The target is the Veg protein from Streptococcaceae, or possibly one domain of it. The site in question combines helix, strand and loop, with nonpolar side chains lying alongside polar and charged ones.

Target sequence: MDNQNQEIGKIVDIREKVQAHLGETIEITSQFGRKRENRHKVNLIEAYATHFIIENIPARGPKTTESYQYADILTQTILIHYPNA

The starting design is a helical minibinder of 93 residues: SEEDEVDDIYEFFKQPGPLDKEEVLKKLRRAGELIEKFREDDEAFRKLNSVMVNAVLRYPNDPEILEILRKNAHKLNEAARELLEDHFKRLEQ

The two are predicted to dock like this:
Amino acid sequence: MDNQNQEIGKIVDIREKVQAHLGETIEITSQFGRKRENRHKVNLIEAYATHFIIENIPARGPKTTESYQYADILTQTILIHYPNA
Amino acid sequence: SEEDEVDDIYEFFKQPGPLDKEEVLKKLRRAGELIEKFREDDEAFRKLNSVMVNAVLRYPNDPEILEILRKNAHKLNEAARELLEDHFKRLEQ
């Protein structure tokens, strides 16, 4: 057996949590320096090996999508607030 | 500007699918050069940390990538540094 298939453990935990909420509406907070905390709801629509896709839910206008990396959660570039957590 | 350069590097590593390896190496080396300059700019620093973590996720066994990450791991925040160091230790086994 090739043990090189094991993945980096903290990212695996983060990815599994994201995958468990696939298809749900979650809240995210952007942690960018000049902006104060911007917590808002998004739809978690797709999850891939190193990144996931959210869909913004604007009050008006078309929905837009954004890509984020699991690394962004680890480094707190983005915070995810899961429901019932 | 160097701030724009940080954003360009960050967005490059966010792209889905395979990345051009020469560009990966070039941008990762540059990220390592920029980390200390942006240590007190929370946004830029977090982006550079995310780039380093993404690089090990995409290329966990690439010796050229790992060399760059080893040189720069001490510059990163605790979470990113711990992740990289745990990975390096695993590779020693």

All structures and outcomes here are computed, so statements about binding describe how good an interface is predicted to be, with no experiment behind them. Each round edits the incumbent, the best binder so far, and its edits are carried forward only if the variant ranks higher.

## Round 1: positions 14 and 53

The edits p.Lys14Met and p.Val53Thr together lower computed binding. In the starting binder, Lys14 on helix 1 hydrogen-bonds to the backbone of target Ser67 and rests against target Gln69, while Val53 on helix 3 sits against target Ala71 and Leu74. The variant cannot be placed reliably, so its contacts are unknown. Methionine cannot donate that hydrogen bond, and threonine brings a hydroxyl to a nonpolar spot; either could be responsible.

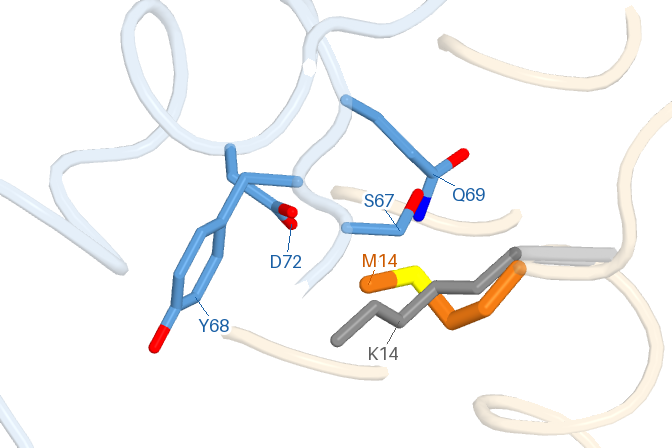
The p.Lys14Met variant overlaid on the earlier pose, with the old side chain gray, the new one orange, and target Ser67, Tyr68, Gln69 and Asp72 blue. Throughout, dashed lines are the polar contacts of just the one model drawn; the description keeps to bonds found in a majority of the models.

## Round 2: position 49

With p.Asn49Ser, the design ranks higher and becomes the incumbent. This helix 3 position touches target Thr75 both before and after. The gains lie elsewhere: binder Arg46 meets target Gln76, and binder Ser50 and Asn77 hydrogen-bond to the target backbone at Ala71 and Thr75, respectively. The smaller side chain may let the surrounding surface settle closer.

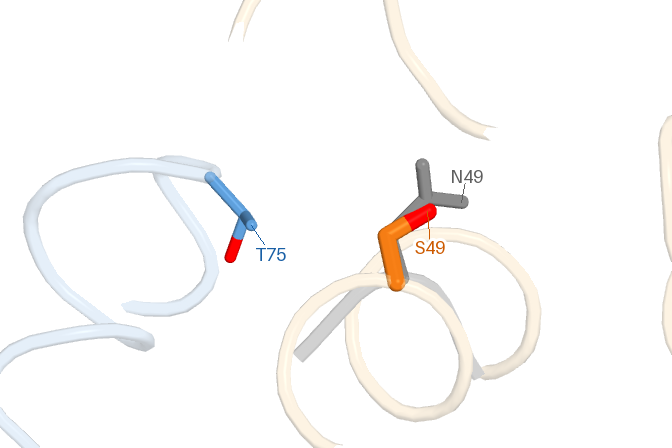
The edit p.Asn49Ser beside target Thr75.

## Round 3: positions 46 and 50

The pair p.Arg46Lys and p.Ser50Thr is favored by the calculation, and both are kept. On helix 3, lysine preserves arginine's contacts with target Gln76 and Thr77, including a hydrogen bond from its own backbone to the latter.

Binder Thr50 retains serine's hydrogen bonds to target Thr75 and Thr77 and lies against target Ala71 and Asp72, though it no longer hydrogen-bonds to them. Binder Lys14 also gains contact with target Tyr68. Threonine's extra methyl may improve the fit, but this round does not separate the edits.

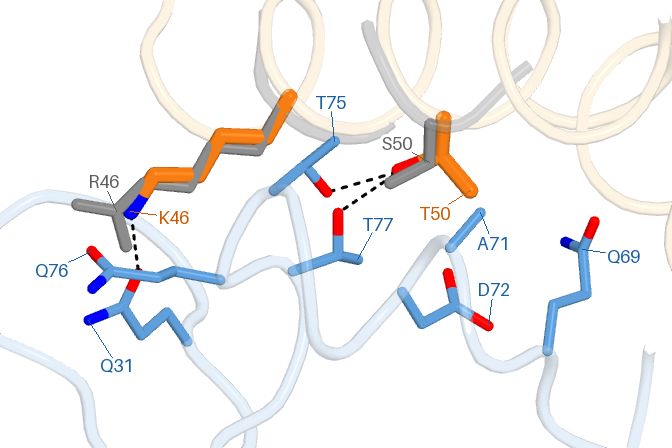
The edits p.Ser50Thr and p.Arg46Lys among target residues including Ala71, Asp72, Thr75, Gln76 and Thr77.

## Round 4: positions 83 and 88

Combining p.Leu83Ile with p.Phe88Tyr on helix 5 sends computed binding down. Binder Leu83 spans target Ile11 and Leu74, whereas isoleucine reaches only Leu74. Position 88 has no lasting target contact in either form. Branching nearer the backbone may cover the nonpolar patch less well, a loss apparently not repaid by new polar links from binder Glu43 and Glu82 to target Gly33 and Lys10, respectively.

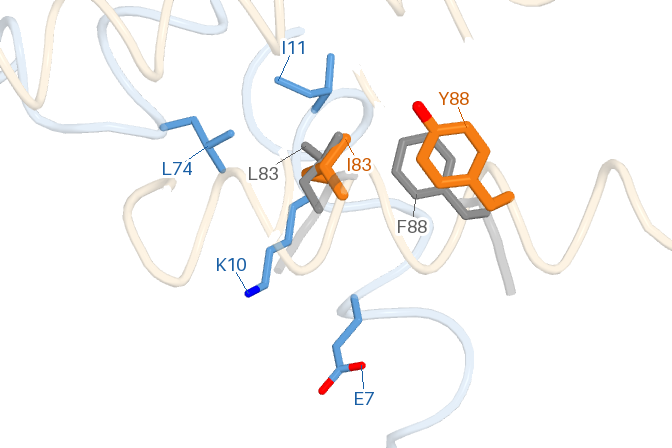
The edits p.Leu83Ile and p.Phe88Tyr, with target Glu7, Lys10, Ile11 and Leu74.

## Round 5: position 14

On its own, p.Lys14Ile is predicted to be damaging. The incumbent's lysine forms a salt bridge with target Glu66, hydrogen-bonds to the backbone of target Ser67 and leans on target Tyr68. Isoleucine trades these for contact with target Gln69, and binder Tyr10, Lys46 and Asn54 lose interactions too. The lysine's long reach and charged tip probably help hold the binder against this strand.

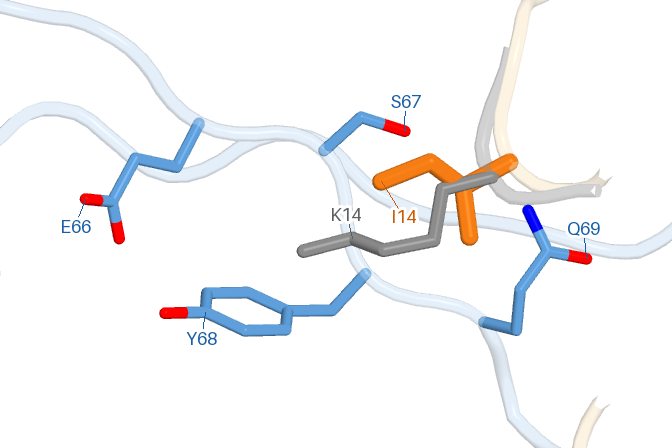
The edit p.Lys14Ile beside target Glu66, Ser67, Tyr68 and Gln69.

## Round 6: positions 79 and 90

A variant carrying p.Ala79Leu and p.Arg90Asn, both on helix 5, ranks lower. Binder Leu79 touches target Leu74 just as alanine did, but Asn90 gives up arginine's salt bridge and packing with target Glu7. Binder Asn77 also loses its hydrogen bond to target Thr75, although binder Asp41 gains a salt bridge with target Arg34. Either the missing arginine or crowding by leucine could explain the decline.

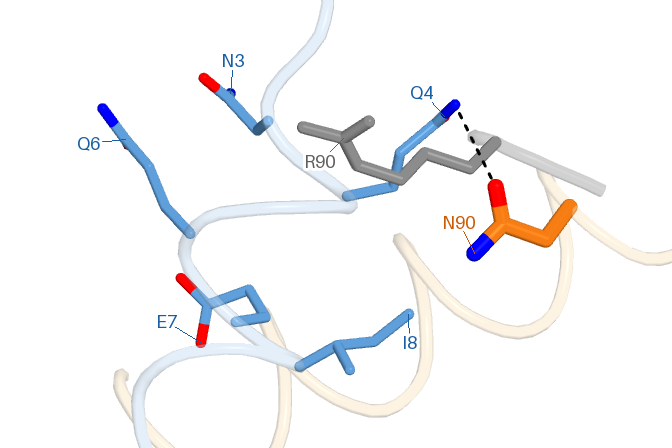
The edit p.Arg90Asn, with target Asn3, Gln4, Gln6, Glu7 and Ile8.

## Round 7: positions 54 and 58

After p.Asn54His and p.Arg58Met on helix 3, computed binding goes up, giving a new incumbent. Histidine keeps asparagine's hydrogen bond and packing with target Gln69, while neither residue at position 58 engages the target steadily. The backbone of binder Phe13 now bonds to that same glutamine, and binder Lys14 leaves target Tyr68. Histidine may orient the glutamine favorably, though a contribution from methionine cannot be excluded.

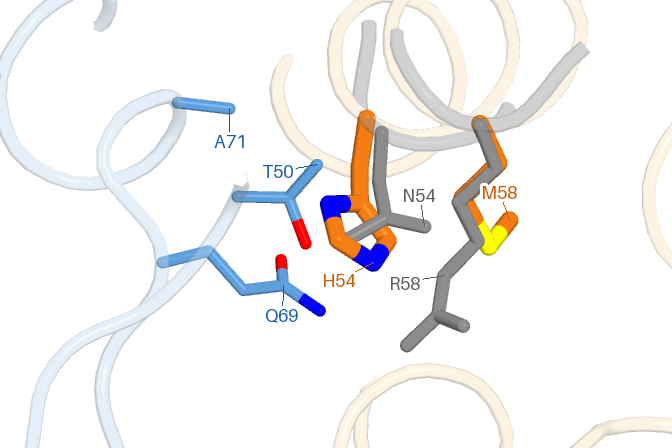
The edits p.Asn54His and p.Arg58Met, with target Thr50, Gln69 and Ala71.

## Round 8: positions 54 and 80

Together, p.His54Tyr and p.Ala80Trp are strongly disfavored by the calculation. Beforehand, binder His54 bonds to target Gln69, and binder Ala80 on helix 5 only grazes target Leu74 and Thr75. No dependable bound arrangement emerges for the variant. Both edits add bulk, so crowding is a reasonable guess, but it cannot be assigned to either one.

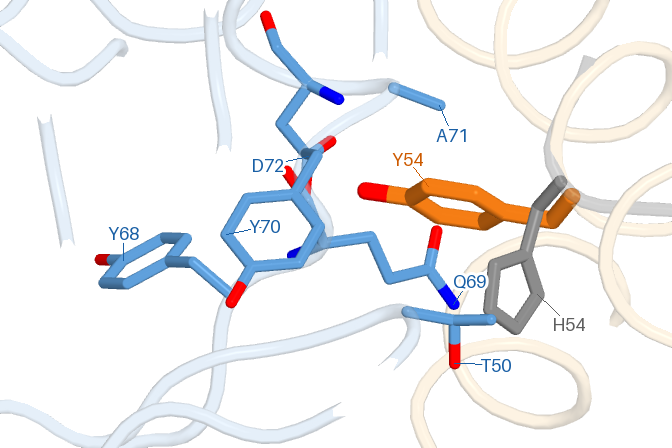
The p.His54Tyr variant overlaid on the earlier pose, with target Thr50 and Tyr68 through Asp72.

## Round 9: position 57

The edit p.Leu57Ile is predicted to be tolerated, with no clear gain, so leucine stays. On helix 3, leucine nestles against target Ile8 and Ile11; isoleucine keeps Ile11 and exchanges Ile8 for target Thr50. One nonpolar contact seems to compensate for the other.

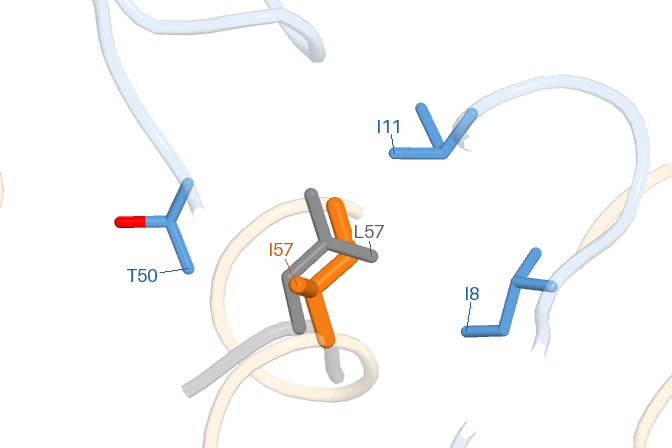
The edit p.Leu57Ile beside target Ile8, Ile11 and Thr50.

## Round 10: positions 47 and 57

With p.Lys47Ala and p.Leu57Val, the design ranks about level, and the incumbent stands. Valine makes the same exchange of partners as isoleucine did. Binder Lys47 on helix 3 only brushed target Thr77, whereas alanine meets target Phe32, as do binder Val6, Asp7 and Tyr10. Losses may offset this, including the hydrogen bonds from binder His54 to target Gln69 and from binder Asn77 to target Thr75.

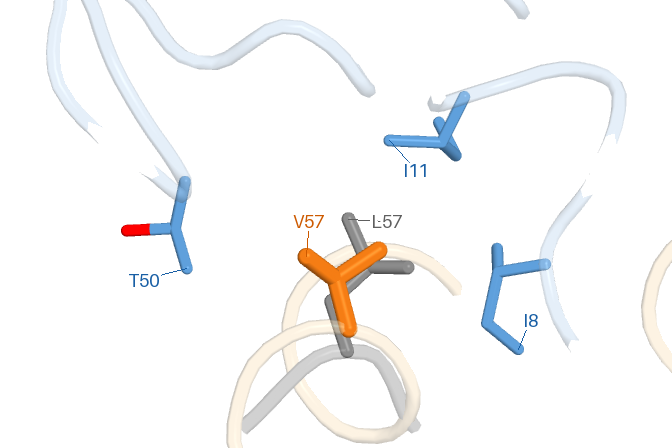
The edit p.Leu57Val beside target Ile8, Ile11 and Thr50.

## Round 11: position 92

Making p.Glu92Asp leaves computed binding essentially unchanged, and the edit is dropped. Neither side chain, near the end of helix 5, holds a contact with the target. Shortening it while keeping its charge would be expected to matter little.

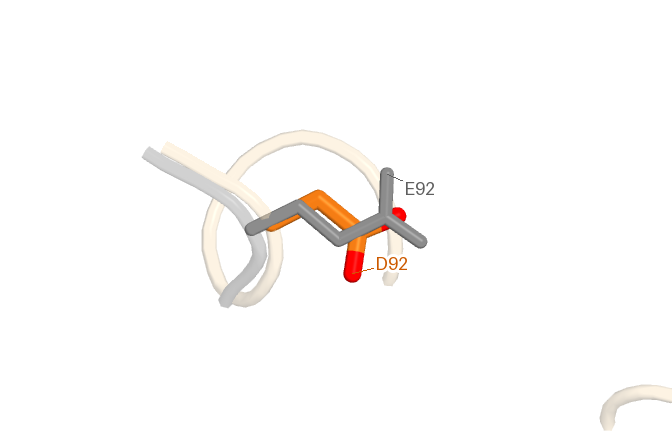
The edit p.Glu92Asp, with no target residue near enough to draw.

## Round 12: positions 14 and 47

The combination of p.Lys14Ser and p.Lys47Gln ranks below the incumbent. Binder Ser14 only skims target Ser67 and Gln69, losing lysine's hydrogen bond to the Ser67 backbone. Position 47 remains at the fringe of target Thr77, and binder Pro16 gains contact with target Ser67. Serine is probably too short to replace lysine, an inference consistent with round 5.

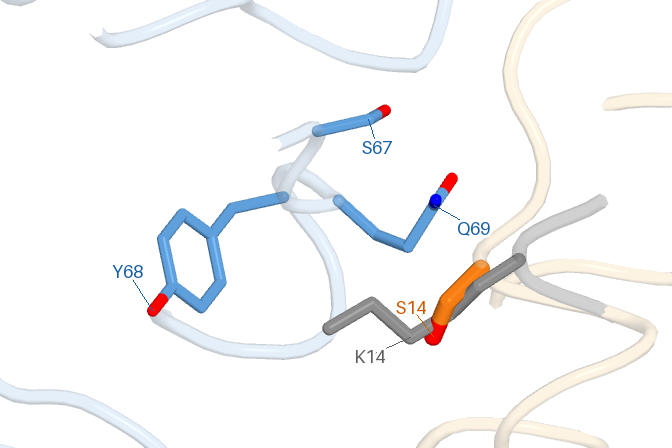
The edit p.Lys14Ser, with target Ser67, Tyr68 and Gln69.

## Round 13: positions 16 and 77

The loop edits p.Pro16Ile and p.Asn77Gln are predicted to be advantageous and join the incumbent. Binder Pro16 had no persistent target contact, but isoleucine lies against target Ser67, to which the backbone of binder Lys14 now hydrogen-bonds. Binder Gln77 preserves asparagine's packing against target Thr75 and the hydrogen bond to its backbone. Replacing a rigid proline may let the loop fit the strand better, although neither edit is tested alone.

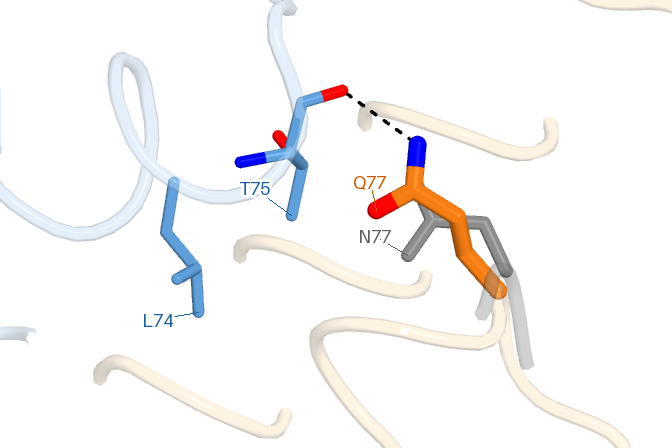
The edit p.Asn77Gln beside target Leu74 and Thr75.

## Round 14: positions 3 and 46

When p.Glu3Gln accompanies p.Lys46His, computed binding goes down sharply. Position 3 on helix 1 loses only a glancing contact with target Arg34. Binder His46 abandons target Gln76 and Thr77, backbone hydrogen bond included, for target Phe32 and Thr75. Other contacts shift as well: binder Glu43 moves from target Gln31 to Phe32, and binder Tyr10 leaves target Thr77. This suggests that the ring seats the binder differently, though the edits are not separated.

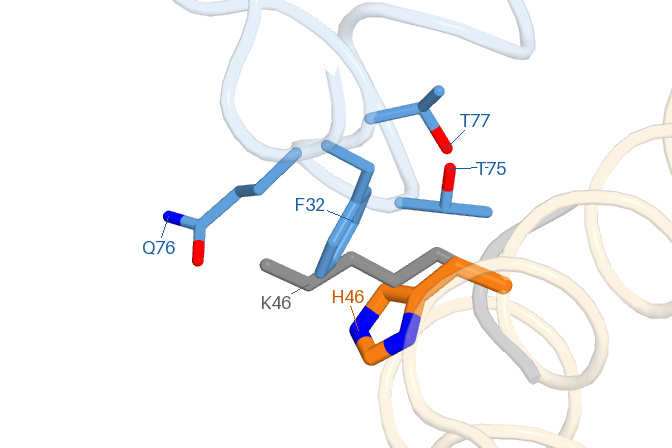
The edit p.Lys46His, with target Phe32, Thr75, Gln76 and Thr77.

## Round 15: positions 50 and 83

The edits p.Thr50Ser and p.Leu83Phe are neutral in the calculation and are not kept. Binder Ser50 hydrogen-bonds to target Ala71 and Asp72 in place of threonine's partners, target Thr75 and Thr77. Binder Phe83 loses target Ile8 but still spans Ile11 and Leu74. Keeping that span may distinguish it from the isoleucine of round 4.

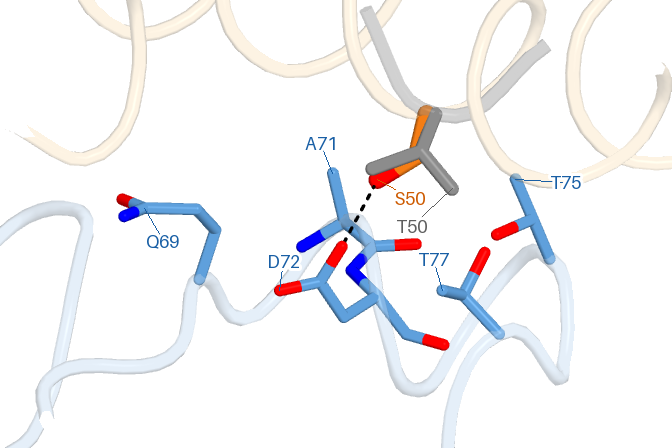
The edit p.Thr50Ser among target Gln69, Ala71, Asp72, Thr75 and Thr77.

## Round 16: position 10

The single edit p.Tyr10Ile is disfavored by the calculation. From helix 1, tyrosine hydrogen-bonds to target Asp72 and presses against both it and target Thr77. Isoleucine makes no stable contact, and hydrogen bonds from binder Lys14 and Lys46 vanish too. New contacts, such as binder His87 with target Ile8, do not make up the difference. The ring and its hydroxyl appear to anchor the neighboring interactions.

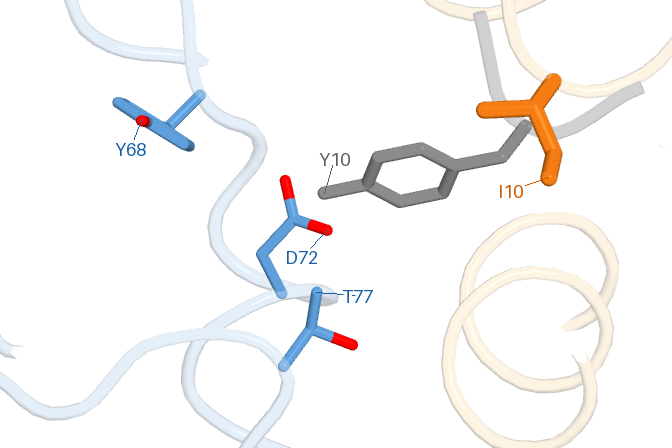
The edit p.Tyr10Ile, with target Tyr68, Asp72 and Thr77.

## Round 17: positions 50 and 92

Pairing p.Thr50Ser with p.Glu92Asp leaves the ranking about where it was, so the incumbent remains. Serine again shifts the hydrogen bonds from target Thr75 and Thr77 to Ala71 and Asp72, and binder position 92 stays clear of the target. Since p.Glu92Asp alone was neutral, serine and threonine seem nearly interchangeable here, which cautions against crediting round 3 to threonine alone.

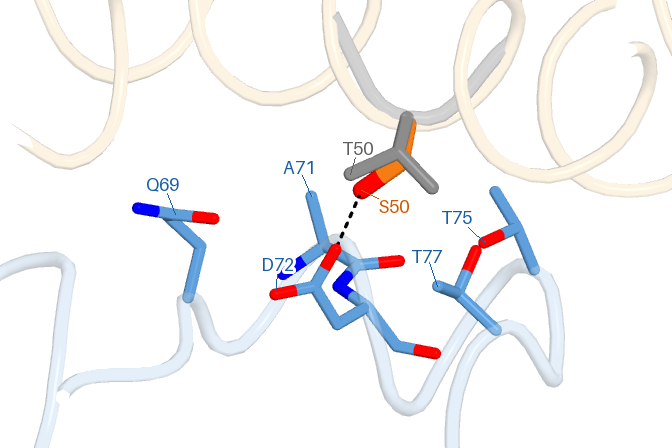
The edit p.Thr50Ser, with target Gln69, Ala71, Asp72, Thr75 and Thr77.

## What the target wants

The best design is the incumbent from round 13, which ranks far above the start and has a confidently predicted interface. It carries p.Pro16Ile, p.Arg46Lys, p.Asn49Ser, p.Ser50Thr, p.Asn54His, p.Arg58Met and p.Asn77Gln.

Final sequence: SEEDEVDDIYEFFKQIGPLDKEEVLKKLRRAGELIEKFREDDEAFKKLSTVMVHAVLMYPNDPEILEILRKNAHKLQEAARELLEDHFKRLEQ

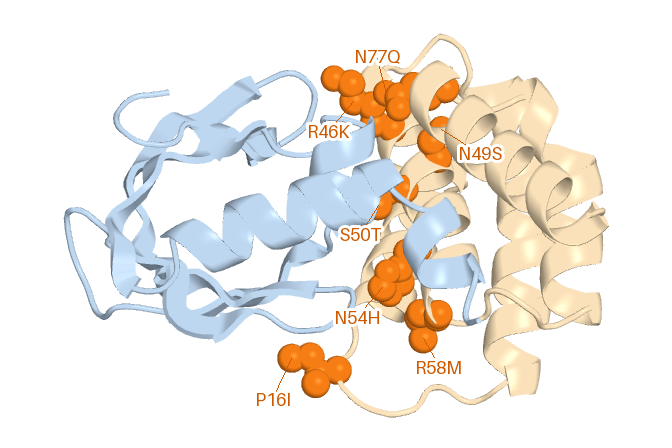
The final complex, with the target pale blue, the binder pale orange and side chains that differ from the start as orange spheres.

On the polar part of the site, the predictions favor a binder with tyrosine at 10 for target Asp72 and lysine at 14 for the backbone of target Ser67. They favor a small serine at 49, serine or threonine at 50, and a compact hydrogen-bonding residue such as histidine at 54 for target Gln69. A long, flexible side chain at 46 suits target Gln76 and Thr77. In the binder's loops, Ile16 and Gln77 are favored as a pair, against target Ser67 and Thr75.

On the nonpolar part, binder Val53, Leu57, Ala79 and Leu83 cover target Ile8, Ile11, Ala71 and Leu74. The calculation accepts isoleucine or valine at 57, and appears to prefer a side chain at 83 that reaches both target Ile11 and Leu74.

The predictions argue most directly against isoleucine in place of binder Tyr10 or Lys14. Paired edits also cast suspicion on histidine at 46, threonine at 53, isoleucine at 83, losing arginine at 90, and extra bulk from tyrosine at 54, leucine at 79 or tryptophan at 80. Overall, they favor modest changes in shape that preserve the polar anchors and keep the nonpolar patch covered.